The target is a STAS domain-containing protein from Sphingomonadaceae.

Target sequence: MPIRLFKRKAVLSGEVDVETAETLHAWLIEAPGRTIDLGGCTHIHPACVQVVLASGAPVLALPADADLHGWLAPLFSPD

Starting antibody Fv, with the heavy (HC) and light (LC) chains each numbered sequentially: VH: EVQLVQSGAEVKKPGASVKVSCKASGYTFTRFLMHWVRQAPGQGLEWMGRIDPKSGSTNYAQKFQGRVTMTRDTSISTAYMELSRLRSDDTAVYYCARGQLWYWGQGTLVTVSS VL: QSVLTQPPSVSEAPRQRVTISCSGSSSIIEDSEVHWYQQLPGKAPKLLIYYDRKASAGVSDRFSGSKSGTSASLAISGLQSEDEADYYCAAEDLDTGYWVFGGGTKLTVL

Predicted complex (target, then binder):
């Protein structure tokens, strides 16, 4: 499942499964100052959502996909 | 809904400084980067830099290094951009924009004239 | 330093289709996500296309984006007078973390 890792950002796209979530987690703990782009996702396994939330890493974009955006945006809203 | 509301227009003399504010609402302020982009009259968009509101870490475009300072106050979800030693070619509309420049403030006109 | 090049202006008749190009190096276009912004006169820029898809449901299906090699394109079909605006491509330079805008393209609907 596509994940592209760059020096300071991870770009996730398409269907993000549990294996991708494990890859993202390992990459985030290697170094500080890393960021996450979810803009290209069409599906995100709940494990990946938990990795993103727990990391505290800045999110560069939420998914452009309207259904995913609707599910994720409340997690990044003030309660 | 996500909103970015900027401070009002400013008129400055050369050599002065200006500090523009950008108040964010509708999202968790510390989870997204904040960018500053300017546009001189009749010209294109020019990226100035960005701040990570959680850590305060900044990355400034080379052109503005040494003159720009980007800060934030997380208790009021507000980002700031200060530009010093102003000159006439700093006259522009200054925008804040969130994340991958997805949401934009309304812009703040800064006029520098003698 | 990375540069994104756009034609300074394009024009086309109502109801027709226009394409706006954005070219740059492989390190900025090929490896990065290219985005498209519309700026109506007197307004803040608005994100239309995030990479190759509409940024939101509020963006008309008449707008589409594509990328091939070192070039990206914004296509606008069914041109309407309200499409008259400036259009910018943008991308992040992955080496510096700087954002780069194209010079902008003024669209006129004749």
């Amino acid at each position: 499942m596509p994940i592209r890792l760059f020096k300071r950002k991870a770009v996730l796209s398409g269907e993000v499964d549990v294996e991708t979530a494990e890859t993202l987690h390992a990459w985030l703990i290697e170094a500080p100052g890393r960021t996450i782009d979810l803009g290209g996702c069409t599906h995100i396994h709940p494990a990946c959502v938990q990795v993103v939330l727990a990391s505290g890493a800045p999110v560069l974009a939420l998914p452009a996909d309207a259904d995913l955006h609707g599910w994720l945006a409340p997690l990044f809203s003030p309660d | 809904e996500v909103q970015l509301v900027q401070s009002g227009a400013e008129v400055k003399k050369p050599g002065a400084s200006v500090k523009v504010s950008c108040k964010a609402s509708g999202y968790t302020f510390t989870r997204f980067l904040m960018h500053w982009v300017r546009q001189a009259p009749g010209q294109g968009l020019e990226w100035m830099g960005r701040i990570d509101p959680k850590s305060g870490s900044t990355n400034y475009a080379q052109k503005f290094q040494g003159r720009v300072t980007m800060t934030r106050d997380t208790s009021i979800s507000t980002a700031y951009m200060e530009l010093s030693r102003l000159r006439s070619d700093d006259t522009a509309v200054y925008y804040c924009a969130r994340g991958q420049l997805w949401y934009w403030g309304q812009g703040t006109l800064v006029t520098v004239s003698s | 330093q990375s540069v994104l090049t756009q034609p300074p202006s394009v024009s086309e008749a109502p109801r027709q289709r226009v394409t706006i190009s954005c070219s740059g190096s492989s390190s900025i276009i090929e490896d990065s996500e290219v985005h498209w912004y519309q700026q109506l006169p007197g307004k803040a820029p608005k994100l239309l296309i995030y990479y190759d898809r509409k940024a939101s449901a509020g963006v008309s299906d008449r707008f589409s984006g594509s990328k091939s090699g070192t070039s990206a394109s914004l296509a606008i079909s069914g041109l309407q007078s309200e499409d008259e605006a400036d259009y910018y491509c943008a991308a992040e330079d992955l080496d510096t973390g700087y954002w780069v805008f194209g010079g902008g393209t003024k669209l006129t609907v004749l």

All structures here, and all calls on whether a mutation helps, hurts or preserves binding, are computed rather than measured.

Against the target, the HC Y27->D + LC R53->K mutant is predicted to perform far worse than the starting design. HC Y27 only grazes target F76, S77 and P78, while LC R53 hydrogen-bonds to the backbone of target G40 and lies against G40 and A64. The mutant has no reliable pose, so its contacts can't be read. Either a charge beside target F76 or the loss of arginine's broad hydrogen-bonding tip could be responsible.

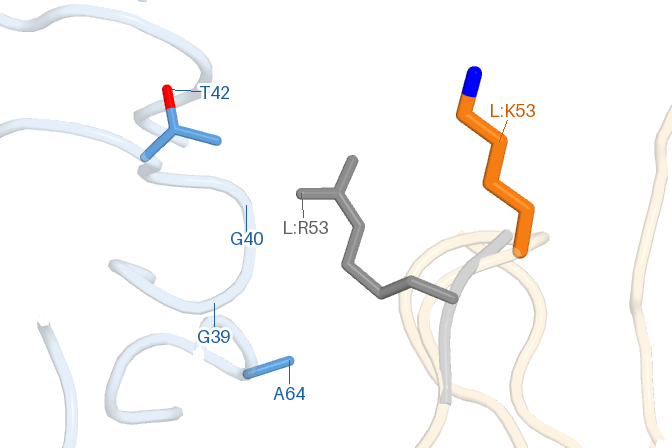
LC R53->K near target G39, G40, T42 and A64, overlaid on the earlier design's pose, with the old side chain gray, the new one orange and target residues blue. Only one of the repeated predictions is pictured each time, with dashes for its possible hydrogen bonds; the description keeps to bonds found in a majority of the models.

A change is made to the binder: HC Y27->F + LC G97->D. The predicted outcome for binding is an improvement, and this becomes the running best. HC F27 brushes target F76, S77 and P78 just as the tyrosine does. In CDR-L3, LC G97 has no steady contact, whereas the aspartate rests against target R8 and forms a salt bridge with it. That charge pair is the likelier source of the gain, though neither mutation is tested alone.

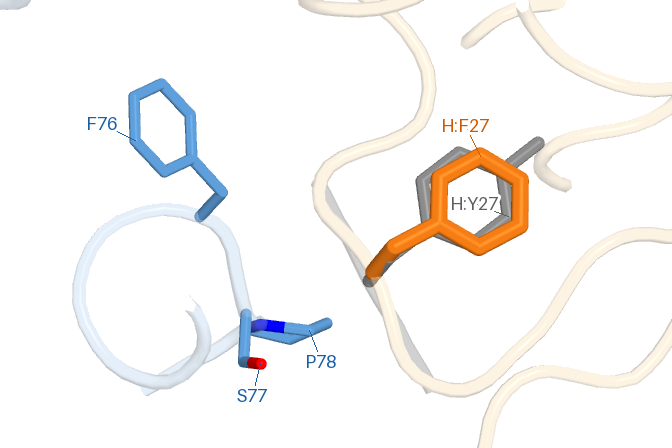
HC Y27->F beside target F76, S77 and P78.

Predicted binding to the target after HC R31->F + LC S32->D: sharply reduced, tentatively. HC R31 hydrogen-bonds to the backbone of target V52, L53 and A57, which a phenyl ring cannot do. The phenylalanine keeps the main-chain bond to target V59 and the contact with F76, but loses G56. LC D32 adds a salt bridge to target K9, while packing is lost at HC T28, LC R53 and LC D97. The new charge pair apparently can't offset these losses.

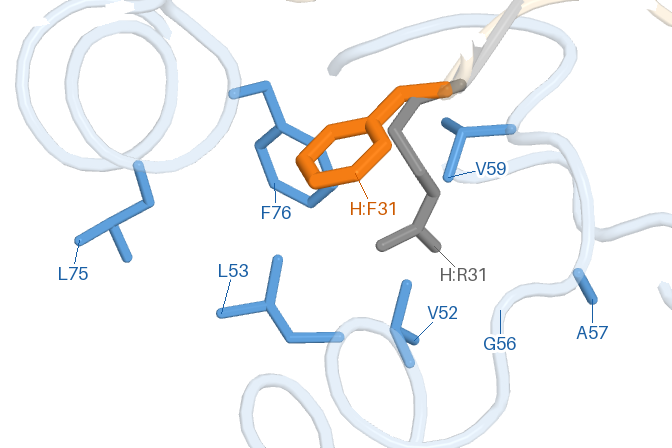
HC R31->F among target V52, L53, G56, A57, V59, L75 and F76.

The HC F32->Y + HC D52->R mutant is predicted to do far worse than the running best. HC F32 sits against a hydrophobic patch of target V59, L62 and F76, and HC D52 only skims target P58. No dependable pose emerges for the mutant. A hydroxyl may be hard to accommodate in that patch, but the larger, oppositely charged residue at HC 52 is also a suspect.

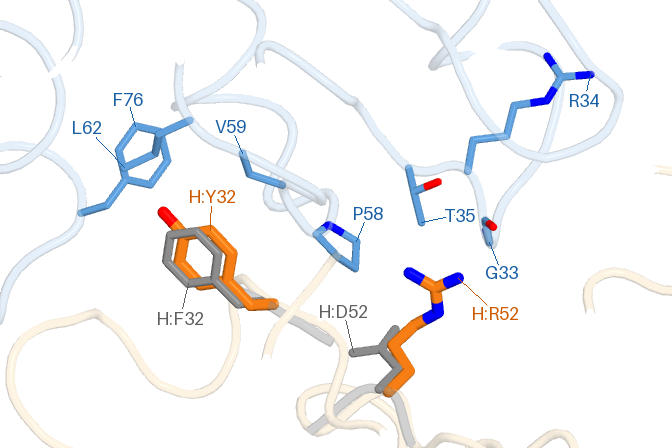
HC F32->Y + HC D52->R, overlaid on the earlier design's pose, near target T35, P58, V59, L62 and F76.

Next comes HC K54->T + HC G99->F, and the predicted outcome is a steep decline. HC K54 hydrogen-bonds to the backbone of target G56, and the shorter threonine loses touch. HC G99 lies just next to target L60, while phenylalanine there reaches A61, L62 and H69. HC F27 gains contacts too, but HC T28, LC Y50 and LC R53 give some up. My reading is that bulk at this CDR-H3 position disturbs the surrounding fit.

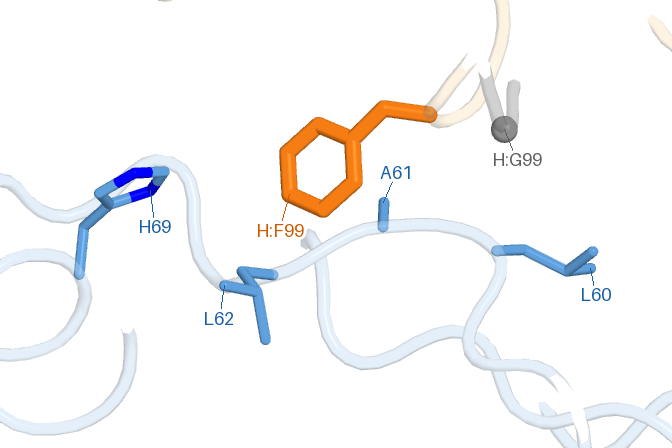
HC G99->F with target L60, A61, L62 and H69.

Modelled binding after HC T28->V + LC A55->I: reduced, tentatively. Valine resembles threonine in shape, and at HC 28 it keeps the main-chain bond to target F76 and lies against F76 and S77. Without a hydroxyl, though, it loses the side-chain bond to the F76 backbone, a plausible cost. LC I55 loses the alanine's faint contact with target A64, and LC Y51 takes over from LC Y50 at target D37 and G39.

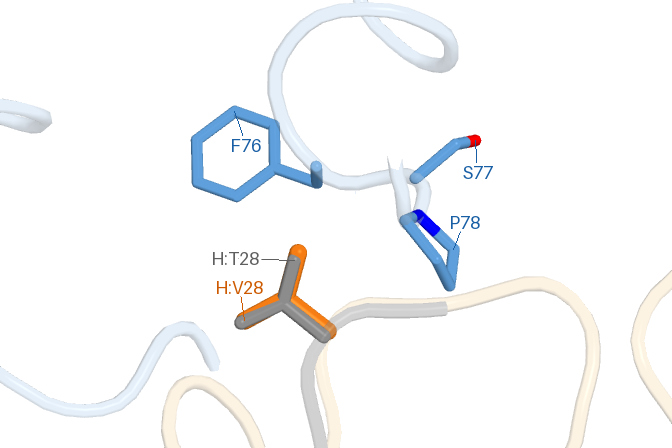
HC T28->V next to target F76, S77 and P78.

Against the target, the HC F27->M + HC R31->I mutant is predicted to fare far worse than the running best. Both mutations are in CDR-H1, where HC F27 lightly borders target F76 to P78 and HC R31 bonds to the target backbone. The resulting pose is too uncertain to interpret. Isoleucine cannot replace the arginine's side-chain hydrogen bonds, but methionine's share of the damage is unknown.

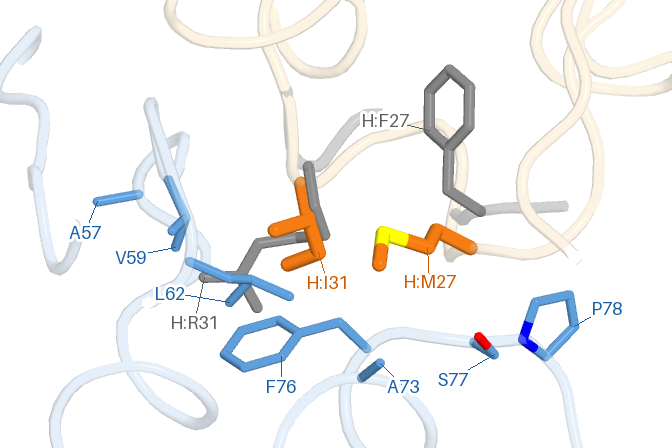
HC R31->I + HC F27->M near target A57, V59, L62, A73 and F76 to P78.

The binder now receives HC S55->D + HC Q100->N. The predicted outcome is a large improvement, making this the running best. HC 55 has no steady target contact before or after. HC N100 keeps the glutamine's packing and main-chain bond with target L60, and adds a hydrogen bond to target D37. The glutamine makes that bond in the starting design but not in this mutant's parent, so the shorter amide may hold it more readily. A longer-range effect of HC D55 can't be excluded.

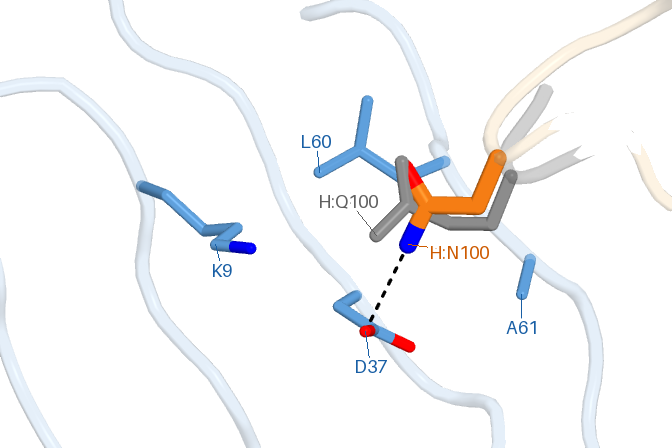
HC Q100->N with target K9, D37, L60 and A61.

Predicted binding after LC D31->S + LC Y50->G: greatly reduced, tentatively. LC 31 bonds to target R4 through its main chain, and serine preserves that. By now the framework residue LC Y50 covers target G39, G40 and A64 and hydrogen-bonds to the glycines' backbone, whereas LC G50 merely grazes A64. Target glycines leave backbone exposed for a flat ring to lie on, so losing the ring probably matters, even though LC Y51 picks up target D37 and G39.

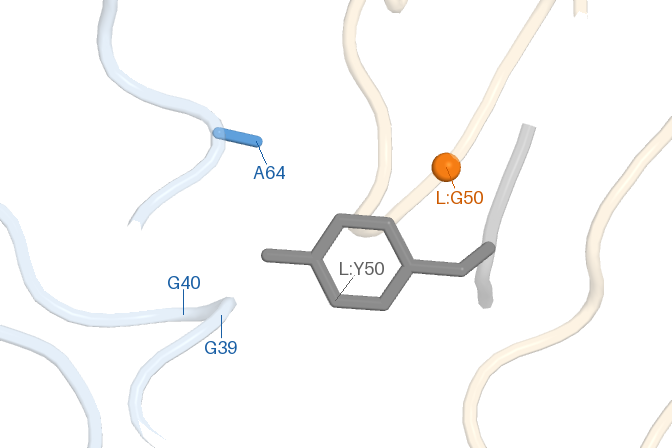
LC Y50->G opposite target G39, G40 and A64.

The HC G99->I + LC K54->W mutant is predicted to perform far worse than the running best. The original residues make only glancing contact, HC G99 with target V59 and L60, and LC K54 with target A64. The mutant can't be placed with confidence. Together with the phenylalanine result, this suggests HC 99 needs glycine's small size or flexibility, although the tryptophan could contribute.

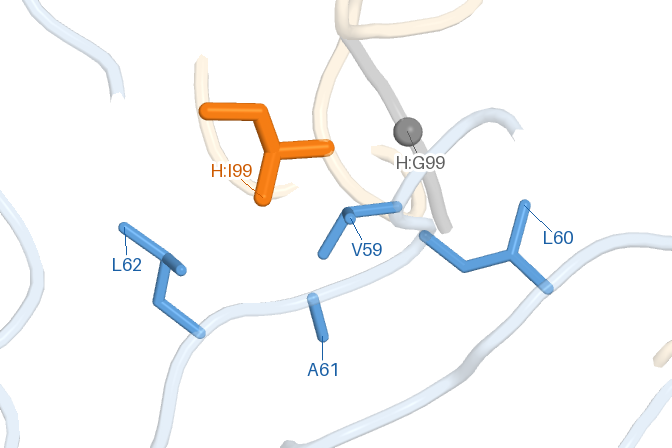
HC G99->I beside target V59, L60, A61 and L62.

Another change is made: HC Y103->L + LC D31->G. The predicted outcome is essentially no change, and the running best stays. The leucine drops HC Y103's slight contact with target H69. LC G31 loses the main-chain bond to target R4 and only brushes F6 and K9, while LC L94 gains a backbone bond to target R8. These peripheral contacts seem dispensable, or at least exchangeable.

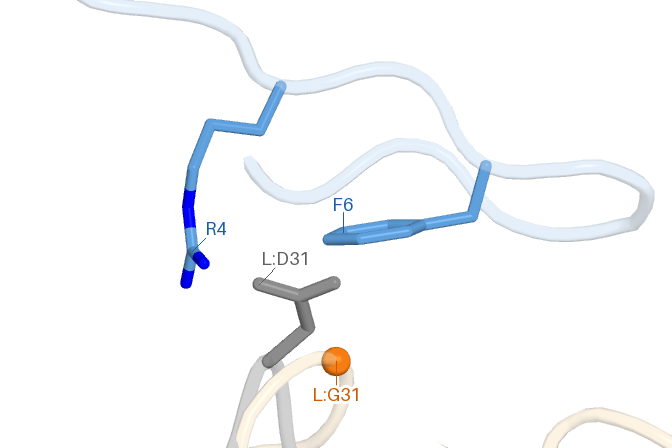
LC D31->G near target R4 and F6.

Computed binding after HC L33->M + HC N100->Y: much reduced, tentatively. HC L33 rests on target P58 and L60, and methionine keeps only P58. HC Y100 retains the L60 contacts and reaches target K9 with a hydrogen bond, but now just presses against D37 without bonding to it. A small amide probably suits that carboxylate better than a ring does, though the thinner packing at HC 33 may also count.

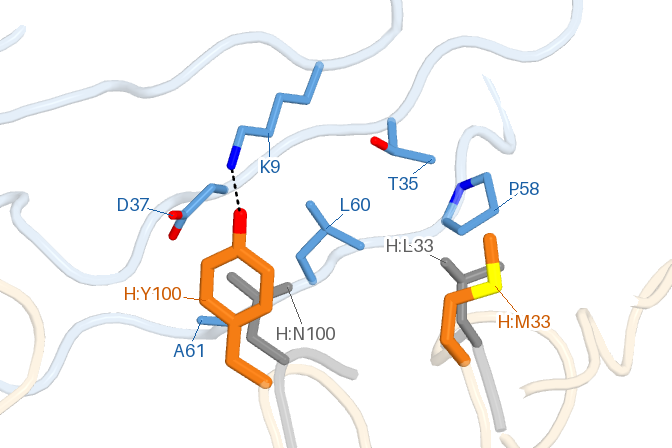
HC N100->Y + HC L33->M with target K9, T35, D37, P58, L60 and A61.

Against the target, the HC L33->M + LC Y50->A mutant is predicted to do far worse than the running best. This time the methionine holds both target P58 and L60, but LC A50 loses all the tyrosine's contacts with target G39, G40 and A64. LC Y51 again moves onto target D37 and G39, and HC R31 loses its bond to target L53. This strengthens the case for LC Y50 without clearing methionine, since both mutants carrying it fall badly.

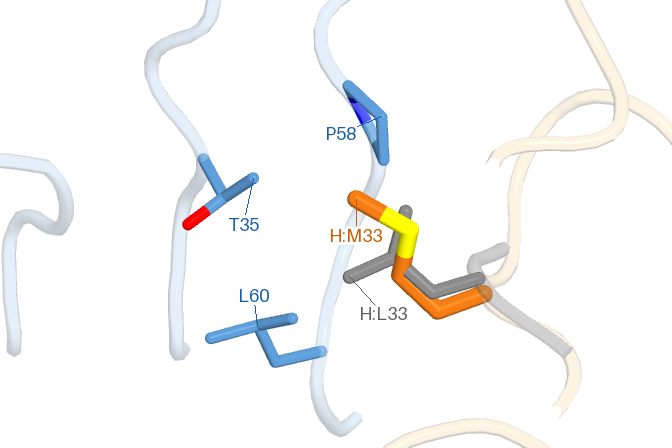
HC L33->M against target T35, P58 and L60.

The next change is HC Y103->V + LC S56->A, and the predicted outcome is a decline. Faint contacts disappear, HC 103's with target H69 and LC 56's with target A64. Elsewhere, LC D31 lets go of target R4, and LC Y51 engages D37 and G39 as LC Y50 comes off G39. Since the HC L103 mutant loses H69 and R4 at no apparent cost, the contacts don't explain this drop well.

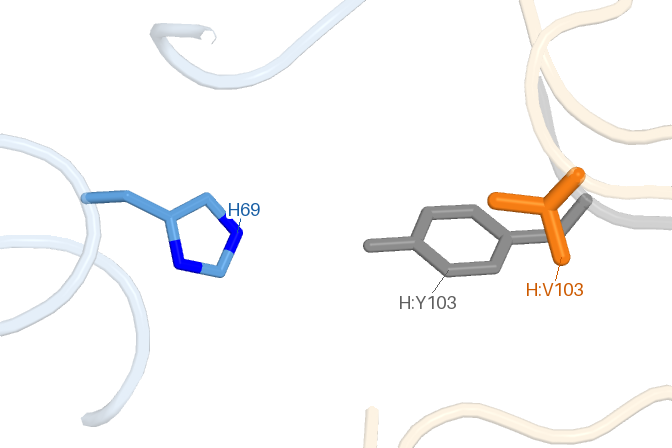
HC Y103->V near target H69.

Predicted binding after HC R31->F + HC N100->Q: strongly reduced, tentatively. This removes the arginine that bonds to the backbone of target V52, L53 and A57, and lengthens the amide that bonds to target D37. No trustworthy pose results. Disturbing both polar anchors at once may be too much, but their effects can't be separated.

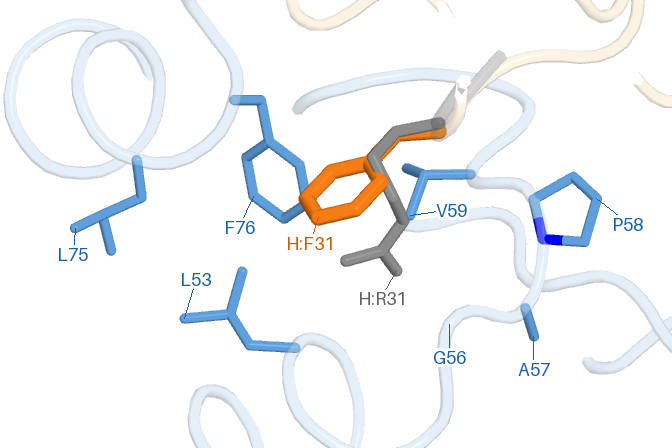
HC R31->F near target L53, G56 to V59, L75 and F76.

The HC R98->Y + LC D97->E mutant is predicted to perform far worse than the running best. LC E97 keeps the salt bridge to target R8 and also lies against it, while HC Y98 loses the arginine's marginal contact with target L62. HC F27 and HC W102 gain L62, but HC T28 stops packing against target F76 and HC W102 leaves A64. Arginine at the base of CDR-H3 often supports the loop, so I suspect an indirect structural cost.

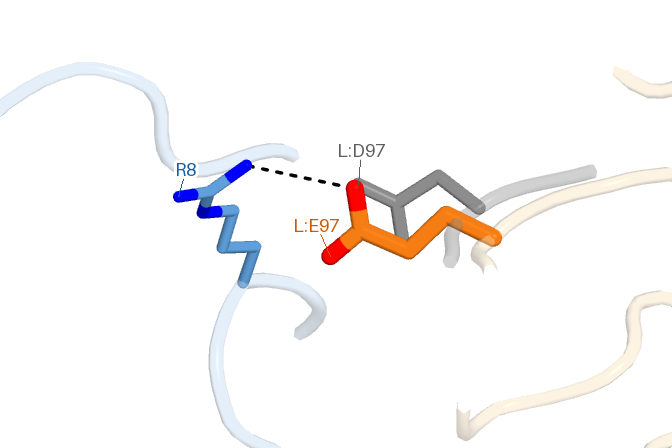
LC D97->E facing target R8.

A change is made to the binder: HC R31->F + HC W102->F. The predicted outcome is about no change, so the running best is kept. HC F31 again loses the arginine's side-chain bonds while holding target V59 and F76. HC F102 touches only target A61, where tryptophan also covers G39 and A64. HC T28 and LC Y50 lose contacts, but HC G26 bonds to target S77, HC K54 settles against G56 and LC R53 against G39. These may compensate, though the contacts don't clearly explain the tie. Evidently HC R31 is replaceable in some contexts.

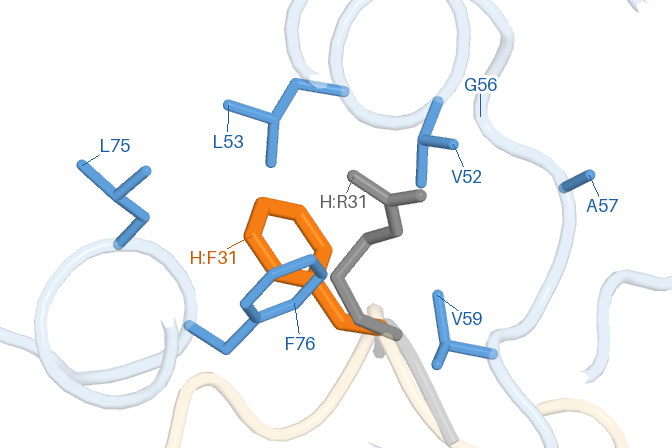
HC R31->F with target V52, L53, G56, A57, V59, L75 and F76.

Modelled binding after HC R31->H + HC K54->R: sharply reduced, tentatively. HC R54 preserves the lysine's bond to the backbone of target G56 and adds packing there. HC H31 keeps target V59 and F76 but loses the bonds to V52, L53 and A57, presumably for lack of reach, and HC T28 no longer packs against F76. Similar losses occur in the preceding tie, so they may hurt only when too little makes up for them.

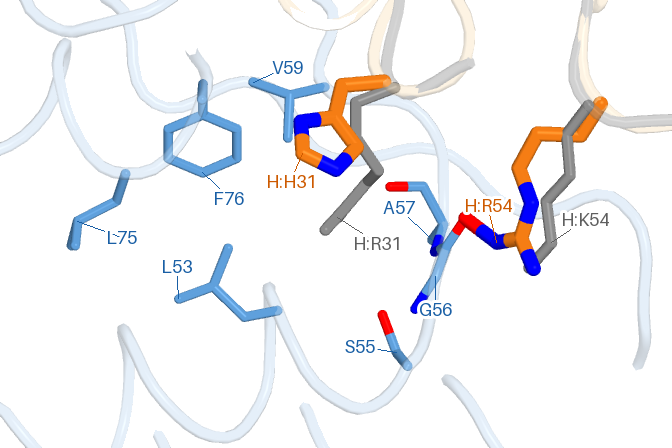
HC R31->H + HC K54->R near target L53, S55, G56, A57, V59, L75 and F76.

The best design overall carries HC Y27->F + HC S55->D + HC Q100->N + LC G97->D. It has a confidently modelled interface and is predicted to bind far better than the start.

Final sequence: VH: EVQLVQSGAEVKKPGASVKVSCKASGFTFTRFLMHWVRQAPGQGLEWMGRIDPKDGSTNYAQKFQGRVTMTRDTSISTAYMELSRLRSDDTAVYYCARGNLWYWGQGTLVTVSS VL: QSVLTQPPSVSEAPRQRVTISCSGSSSIIEDSEVHWYQQLPGKAPKLLIYYDRKASAGVSDRFSGSKSGTSASLAISGLQSEDEADYYCAAEDLDTDYWVFGGGTKLTVL

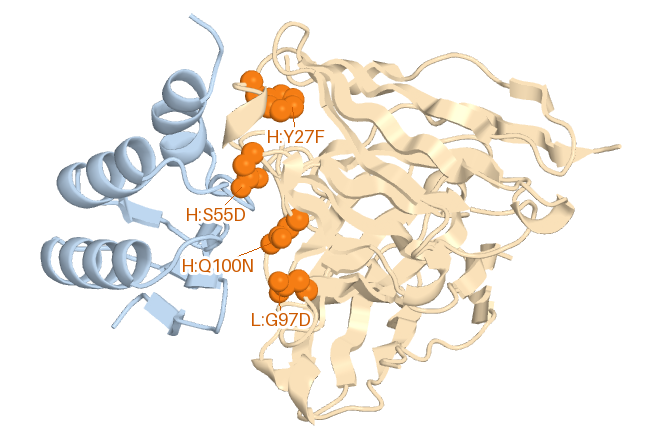
The final complex, with the target pale blue, the binder pale orange and the side chains that differ from the start as orange spheres.

For this target, the predictions favor hydrogen bonds to exposed backbone alongside snug hydrophobic packing. In CDR-H1, that means a hydroxyl at HC T28 for the backbone of target F76 and S77, and a long donor at HC R31 for V52, L53 and A57. Nonpolar HC F32 and L33 cover target P58, V59, L60, L62 and F76, with HC K54 reaching G56 nearby. CDR-H3 does best with glycine at HC 99 and a short amide at HC 100, which links target L60 and D37. Aromatics at HC 102 and LC 50 cover the small target residues G39, G40, A61 and A64. In CDR-L3, acidic LC E92 and D97 pair with target K9 and R8, while LC L94 rests on F6. One possible weak spot remains, as LC E33 sits near the like-charged target D37.

The predictions argue against bulk at HC 99 or 100, a small residue at LC 50, and replacing HC R98. Replacing HC R31 is usually costly too, with one combination breaking even. Because the mutations all come in pairs, these preferences are inferences, and an added contact is no guarantee of better predicted binding when its neighbors lose theirs.